# Designing a minibinder against TraM

## The starting interface

The starting design is an 83-residue minibinder whose helices, strands and loops lie against a largely helical surface of TraM, a transcriptional repressor from Phyllobacterium.

Target sequence: MKRNKAGWNMCEFEIPDESNDKIDRMRFASMSKVELEPYVIEAIREHRRLLESDQVVYEEWESASVDPDIPLDQIERLEAECLSRQEKTAAQQDALSDLLDLLGYIPKVLEDRSEEVNRAQEDRDLS

Starting binder: QLSFEELASLNFFAAFRLLERATGRPLDASDWLVRVGVPERINDDGKYAKVRLTFRNLDDPDERLTISFPMYSPFFVRPPDDQ

Co-folded model of the target and the binder:
């Protein structure tokens, strides 16, 4: 059989069935938007960090793939790392997508930590 | 045999570069959220599936783009009916 994209397809379409997702969804679904927003902001920061790191490995693979001097086994190792990173990042993207659907808007993420302003507005939740 | 380019098409960075070409503007992948849709059968033999990637802009949730492409894979092909 020839080397094909079956391994890539399996990694991209397998969704882990984790009870953690159910517990997290119930917990997040019961939060007010004020309580939920910091979690969504952190998930956006995590998403950007993962994408930036994954992009470095992807660009290494892309460059190696067109270089005739690079051994095939080295290209295959870079491919395997790309797949592994993409699996983890895909799970994070699914979680962030769910959080954004719950929040109903995309919060502004301007700096690393300045968006987390403490506010004394939680007394309204008792009405 | 276009294995490397086909493998790159399954990677969302490669799919994202296709999105850049289609829109004609530079995009930052970290500003976009990608979802891989459930493969859809293309024909009755079930040897090919349509893979759908949906991109959502993190700055504008109403901005969505979809790329669909056919893919041959025995791991994604399922019997079309009850066997």
């Amino acid at each position: 059989m020839k080397r094909n994209k079956a391994g890539w397809n399996m990694c991209e379409f397998e969704i882990p069935d984790e009870s953690n997702d159910k517990i997290d969804r119930m917990r997040f679904a019961s939060m007010s938007k004020v309580e939920l927003e910091p979690y969504v902001i952190e998930a956006i920061r995590e998403h950007r960090r993962l994408l930036e790191s994954d992009q470095v490995v992807y660009e290494e693979w892309e460059s190696a793939s067109v270089d005739p001097d690079i051994p095939l086994d080295q290209i295959e190792r870079l491919e395997a790392e790309c797949l592994s990173r993409q699996e983890k990042t895909a799970a994070q993207q699914d979680a962030l997508s769910d959080l954004l659907d719950l929040l109903g808007y995309i919060p502004k993420v301007l700096e690393d930590r300045s968006e987390e302003v403490n506010r004394a507005q939680e007394d309204r939740d008792l009405s | 045999q276009l294995s490397f380019e086909e493998l790159a098409s399954l990677n969302f960075f490669a799919a994202f570069r296709l999105l850049e070409r289609a829109t004609g503007r530079p995009l930052d992948a970290s500003d976009w959220l990608v979802r891989v849709g459930v493969p859809e059968r293309i024909n009755d033999d079930g040897k090919y599936a349509k893979v759908r990637l949906t991109f959502r802009n993190l700055d504008d949730p109403d901005e969505r783009l979809t790329i669909s492409f056919p893919m041959y894979s025995p791991f994604f092909v399922r019997p079309p009916d009850d066997q």

Nothing here is measured in a laboratory: all structures and effects on binding are computational predictions.

On the binder's second helix, F12 rests against target L51, Q86 and T89, with F13 alongside. The first strand makes backbone hydrogen bonds, from W32 to target H47 and from V34 to target Q93. Binder D31, R35 and R56 form salt bridges with target R48, D94 and D101, respectively.

Mutations always refer to the binder. Each variant is built on the best design so far, called the parent, and compared with it. Because mutations come in pairs, an outcome belongs to the pair.

## The strands, second helix and loops

Q: Binder R35 forms a salt bridge with target D94 and a hydrogen bond with target S97, while N57 only grazes target I106. What do R35A and N57E do?

A: They are expected to hurt, and the parent stays. The variant cannot be placed reliably on TraM. Alanine gives up arginine's charge and reach, and glutamate adds negative charge facing an acidic target, so either could be responsible.

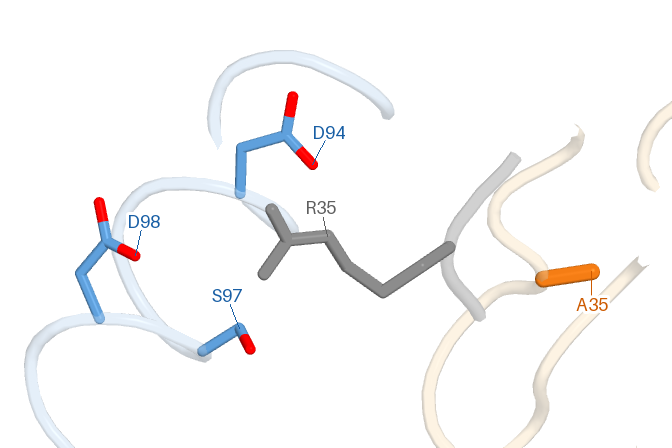
R35A near target D94, S97 and D98, with the old side chain gray, the new one orange and target residues blue, as in all close-ups. Throughout, dashed lines are the polar contacts of just the one model drawn; the text counts only contacts that most of the models share.

Q: Binder F13 lies against target D54, Q55, Y58 and Q86, and F75 touches target M10. How does F13N with F75I fare?

A: This pair is expected to hurt and is dropped. No dependable binding mode emerges. A small, polar asparagine probably cannot cover the surface that the F13 ring does, although the ring at 75 is lost too.

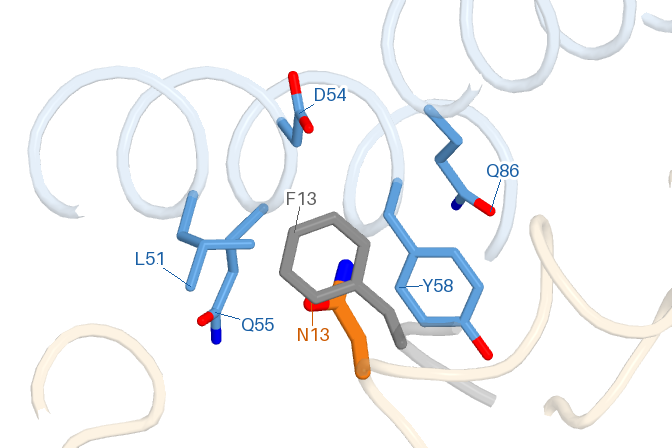
F13N with target L51, D54, Q55, Y58 and Q86.

Q: Two binder loop residues, S30 and F76, touch target R48 and M10, respectively. What follows from S30Y and F76S?

A: The changes are expected to hurt, so neither is kept. The complex becomes uncertain. Tyrosine may be too bulky beside target R48, or serine may be a poor substitute for a hydrophobic ring.

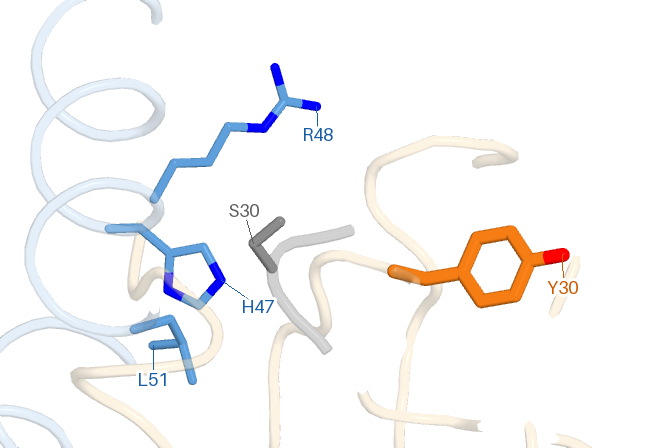
S30Y beside target H47, R48 and L51.

Q: Binder F13 sits against target D54, Q55, Y58 and Q86, whereas P70 has no lasting contact. What about F13L with P70A?

A: Again the variant is expected to hurt and is set aside. Its position on TraM is unresolved. Leucine is hydrophobic but lacks a flat aromatic face, which may matter here; removing the proline could also disturb the binder's fourth strand.

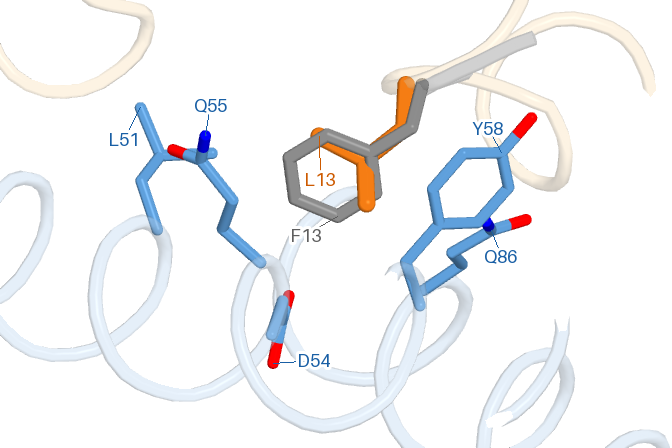
F13L among target L51, D54, Q55, Y58 and Q86.

Q: Binder S30 touches target R48, and P61 touches target I106. What happens with S30A and P61A?

A: Together they are expected to help, and this variant becomes the parent. Both alanines keep those contacts, and the A30 backbone adds a hydrogen bond to target R48. The binder shifts, bringing its L10 against target C82. Small side chains may let the loops settle more comfortably.

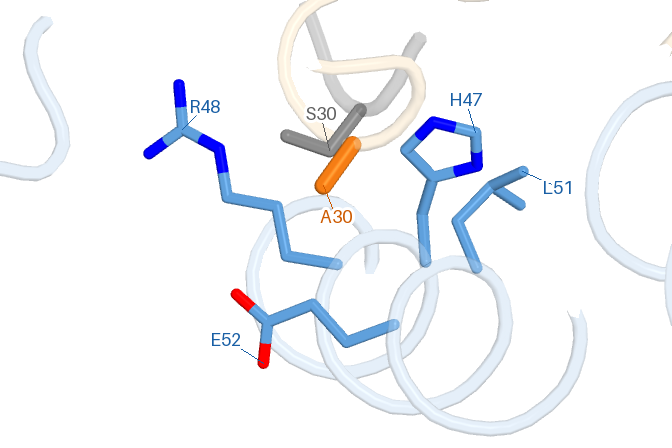
S30A with target H47, R48, L51 and E52.

## The helical face

Q: Binder S9 brushes target L83 and Q86, and R17 now forms a salt bridge with target E62. What is the effect of S9H and R17M?

A: The pair is expected to hurt, leaving the parent in place. No trustworthy arrangement is found. Methionine has much of arginine's length but no charge, so the missing salt bridge is a plausible cause, though histidine may also fit poorly.

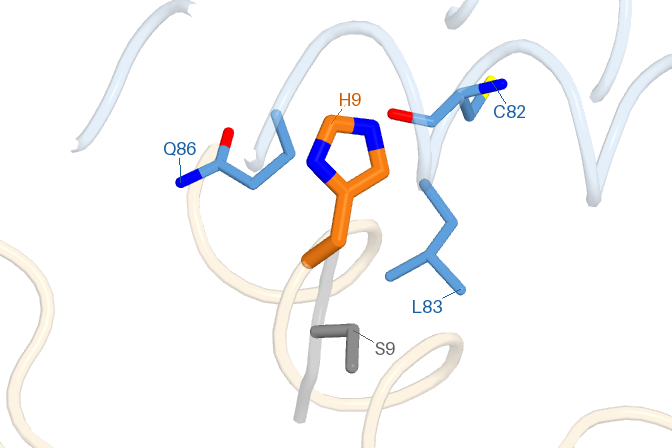
S9H near target C82, L83 and Q86.

Q: Next to binder S9 and its light contact with target L83 and Q86, L10 nestles against target Y58, W61, C82 and L83. How do S9K and L10R compare?

A: They are expected to help, and both are carried forward. K9 has no steady partner and R10 merely skims target Q86, but the binder moves: A30 reaches target E52, and R35 pairs with target D98. Added positive charge may suit this acidic surface; the local contacts alone do not explain the gain.

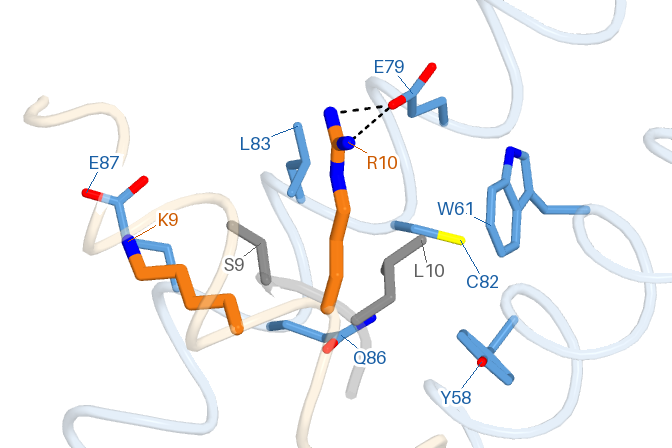
L10R and S9K with target Y58, W61, E79, C82, L83, Q86 and E87.

Q: Binder R10 skims target Q86, while F13 covers target L51, D54, Q55, Y58 and Q86. What do R10K and F13Y do?

A: They are expected to hurt a great deal and are discarded. Although both are conservative, the variant has no reliable placement. Tyrosine's hydroxyl may be awkward to accommodate, or lysine may not replace arginine's broad hydrogen-bonding group.

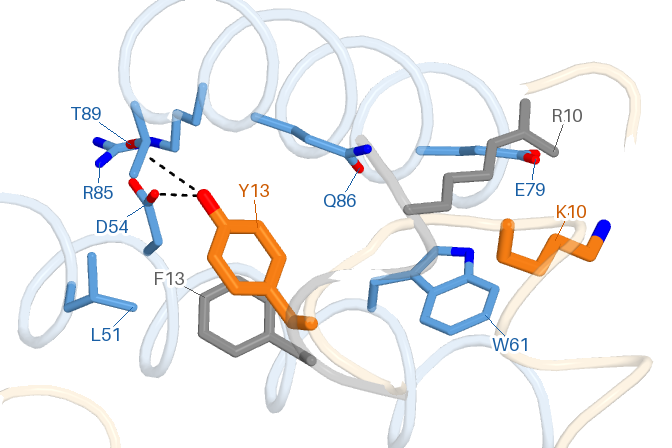
F13Y and R10K with target L51, D54, W61, E79, R85, Q86 and T89.

## The first strand and its surroundings

Q: Binder L33 lies against target Q93, L96 and S97, and N57 lightly touches target I106. What comes of L33I and N57I?

A: The variant is expected to hurt badly, so the parent stands. How it would dock is unclear. Isoleucine branches closer to the backbone than leucine and may fit this patch poorly, but N57I could contribute.

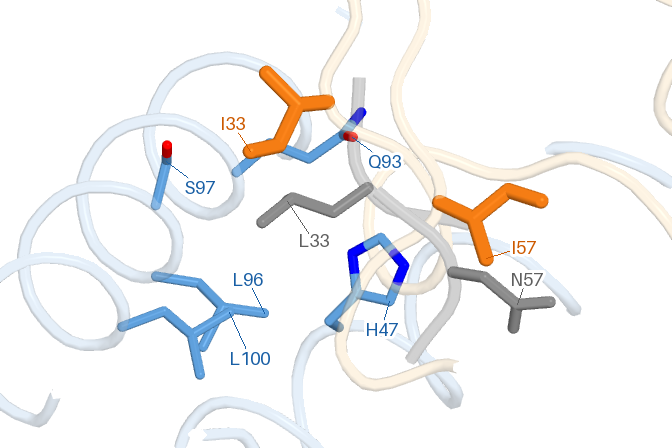
L33I and N57I with target H47, Q93, L96, S97 and L100.

Q: Binder F12 now only brushes target Q86 and Q93, while L33 meets target Q93, L96 and S97. What about F12T with L33Q?

A: These mutations are expected to hurt severely, and neither survives. The model gives no credible complex. Both replace hydrophobic side chains with polar ones, which could weaken packing against target L96 or within the binder.

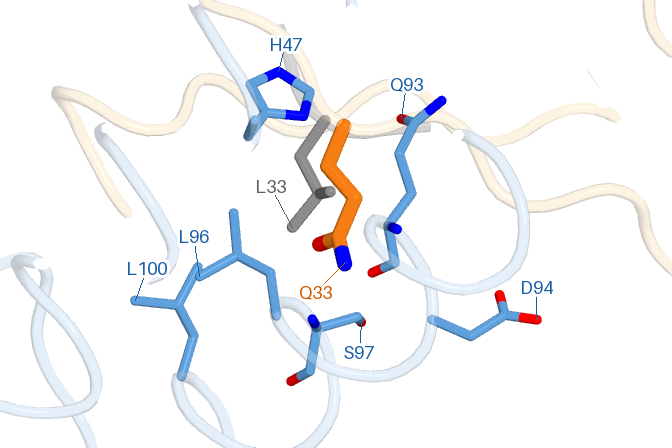
L33Q with target H47, Q93, D94, L96, S97 and L100.

Q: The backbone of binder V34 hydrogen-bonds to target Q93, and F75 no longer has a steady contact. How does V34M with F75E fare?

A: This combination is expected to help and becomes the parent. M34 keeps the backbone bond, and E75 stays off the target. The binder shifts, and its R35 loses the salt bridge to target D98. These contacts offer no clear reason for the improvement.

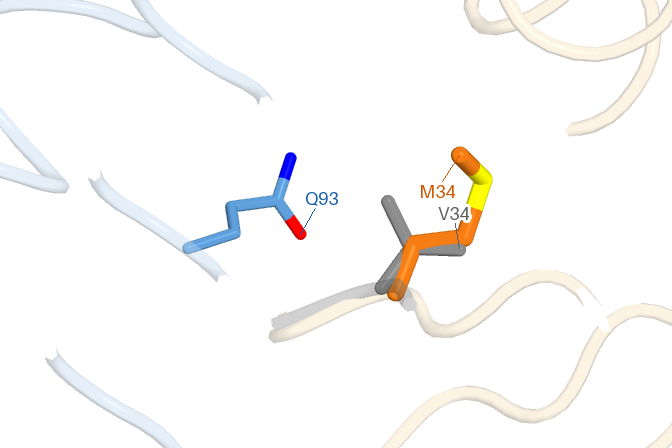
V34M beside target Q93.

Q: Binder M34 holds that bond to target Q93, and L58 rests on target H47. What follows from M34I and L58F?

A: They are expected to hurt greatly and are not kept. The binding mode becomes uncertain. Since both valine and methionine support the backbone bond at 34, crowding by the larger ring at 58 is a reasonable suspect, though untested alone.

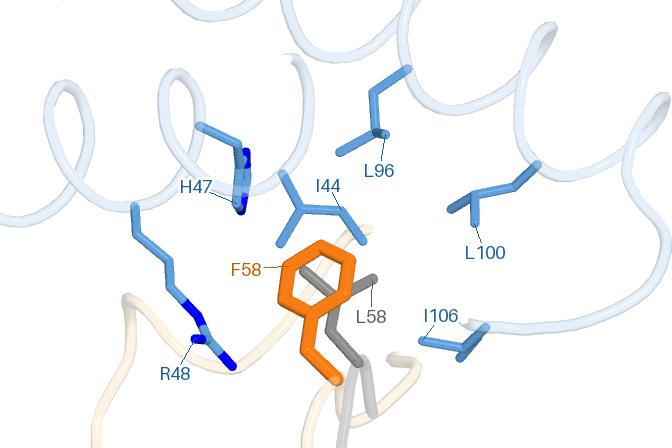
L58F with target I44, H47, R48, L96, L100 and I106.

## Across the helices and loops

Q: Binder K9 now touches target A90, and A61 touches target I106. What happens with K9E and A61P?

A: Little change is expected, and the parent is retained. The restored P61 still meets target I106, while E9 lies near the like-charged target D94. The binder shifts, and its R10 loses a contact with target L83. Both positions seem tolerant, unless the two effects cancel.

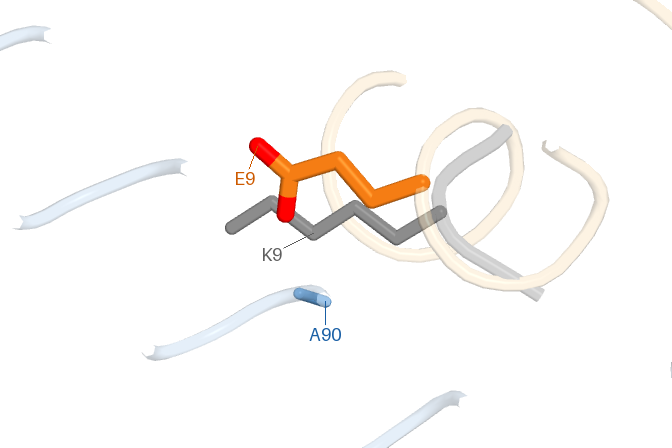
K9E near target A90.

Q: Binder F13 lies against target L51, D54, Q55 and Y58, and L33 against target Q93, L96 and S97. What do F13Y and L33F do?

A: The pair is expected to hurt and is dropped. Both new rings keep the old contacts, and F33 also reaches target L100. However, the binder moves, M34 loses its backbone bond to target Q93, and binder E5 approaches the acidic target D94. Tyrosine can evidently occupy this site, but the extra bulk of the pair may push the strand out of line.

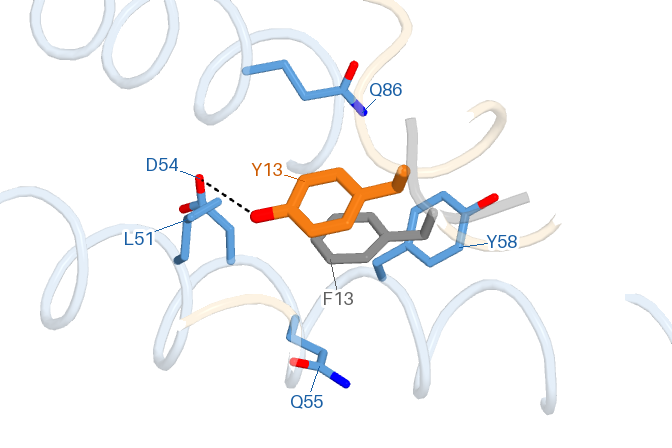
F13Y with target L51, D54, Q55, Y58 and Q86.

Q: Binder A14 grazes target Y58, and L58 leans on target H47. What is the result of A14G and L58D?

A: They are expected to hurt substantially, and the parent remains. No convincing placement is found. Glycine can loosen a helix, while aspartate puts a charge into the largely hydrophobic neighbourhood of target I44, L96 and L100. Either might disrupt the fit.

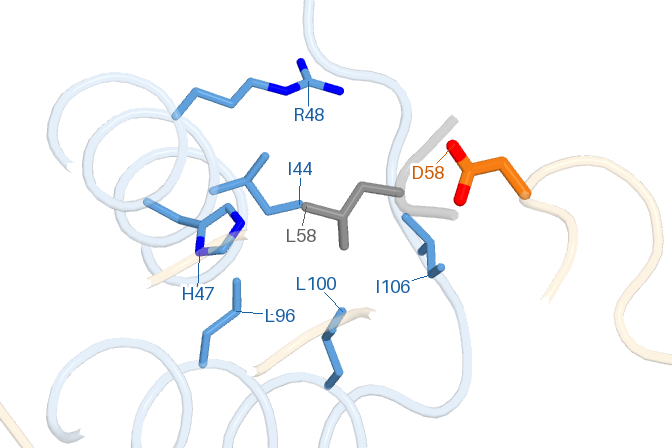
L58D with target I44, H47, R48, L96, L100 and I106.

## The periphery

Q: Neither binder D28, in a loop, nor L53, in the third strand, touches TraM consistently. How do D28E and L53A fare?

A: The two are expected to help and join the parent. Neither new residue makes a steady contact, but the binder shifts. Its R10 trades target L83 for a salt bridge with target E87, and F12 settles against target Q93. The benefit is probably indirect, perhaps through a small change in the binder's shape.

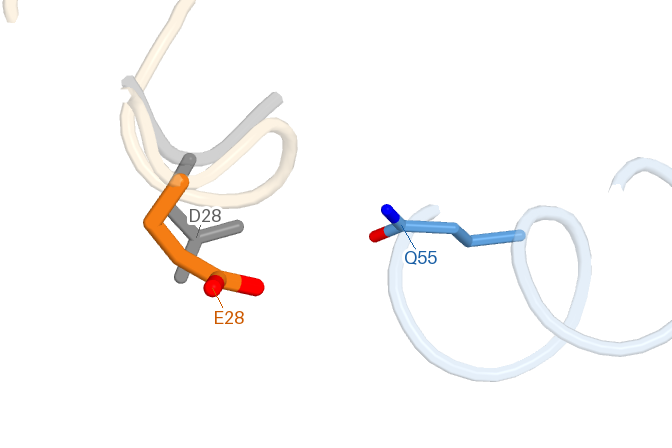
D28E near target Q55.

Q: Binder loop residues D44 and S73 have no lasting target contacts. What about D44P with S73R?

A: This variant is expected to help, and it becomes the parent. Both positions remain off the interface, while binder R35 loses its contact with target S97 and L58 its contact with target H47. The contacts do not account for the gain. Proline may stiffen its loop, and both mutations make the binder less negative.

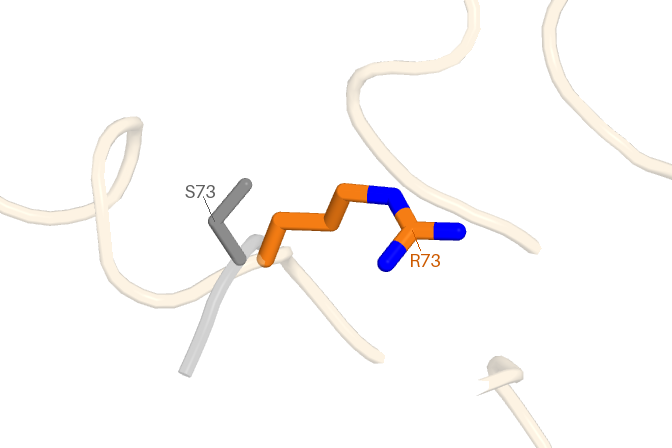
S73R, with no target residue close enough to be drawn.

Q: Binder T23, in the second helix, and K47, in a loop, also lack steady target contacts. What do T23I and K47P do?

A: They are expected to hurt, so the parent is kept. Neither gains a contact. Elsewhere, binder R10 touches target L83, R56 pairs with target D101 and L58 returns to target H47, but K9 loses its packing against target D94 and R17 its salt bridge to target E59. Those losses, or the removal of a positive charge, may outweigh the gains.

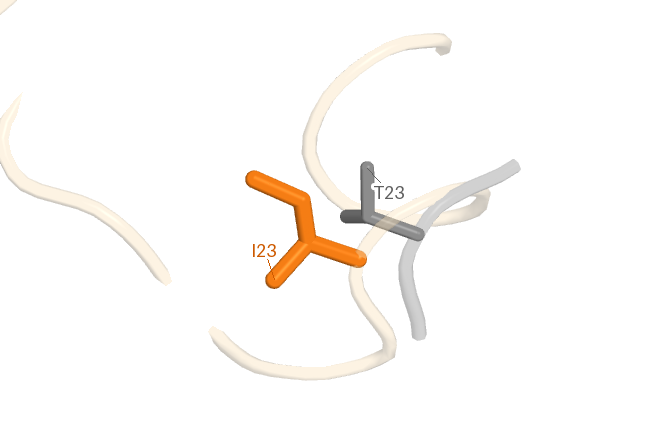
T23I, with no target residue near enough to be drawn.

## The resulting complex

The best design overall is the variant that introduces D44P and S73R. It also carries S9K, L10R, D28E, S30A, V34M, L53A, P61A and F75E. It is predicted to be far better than the start, with a confidently modelled interface.

Final binder: QLSFEELAKRNFFAAFRLLERATGRPLEAADWLMRVGVPERINPDGKYAKVRATFRNLDDADERLTISFPMYRPEFVRPPDDQ

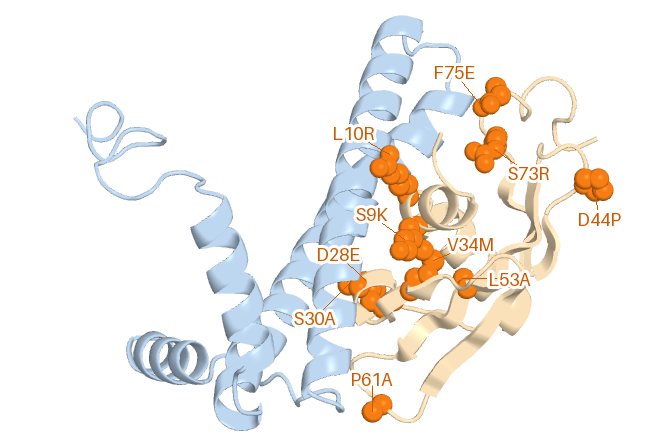
The whole final complex, with the target pale blue, the binder pale orange and side chains that differ from the start as orange spheres.

## What TraM wants from a binder

The predictions favor a hydrophobic core of contacts ringed by complementary charges. Binder F13 covers target L51, D54, Q55, Y58 and Q86, while F12 touches target L51 and bonds through its backbone to target Q86. Binder L33 meets target Q93 and L96, flanked by backbone bonds from W32 to target H47 and from M34 to target Q93. Phenylalanine at 13 and leucine at 33 are the safest choices: every variant replacing either is expected to hurt, though always with a second mutation present.

Around this core, the models favor basic side chains facing TraM's acids. Binder K9 pairs with target D94, R10 with target E87, R17 with target E59 and E62, and R35 with target D101, although position 9 appears forgiving. Target R48 calls for the opposite charge, supplied by binder D31 and D59, with a small A30 nearby. Binder R56 and A61 rest against target I106.

The predictions argue against stripping the charge from binder 17 or 35, putting polar residues in place of F12, F13 or L33, adding bulk at 30, or exchanging L58 for a ring or an acid. They also favor judging the whole interface, since extra contact at one position can accompany a worse design, and mutations away from the target can accompany a better one.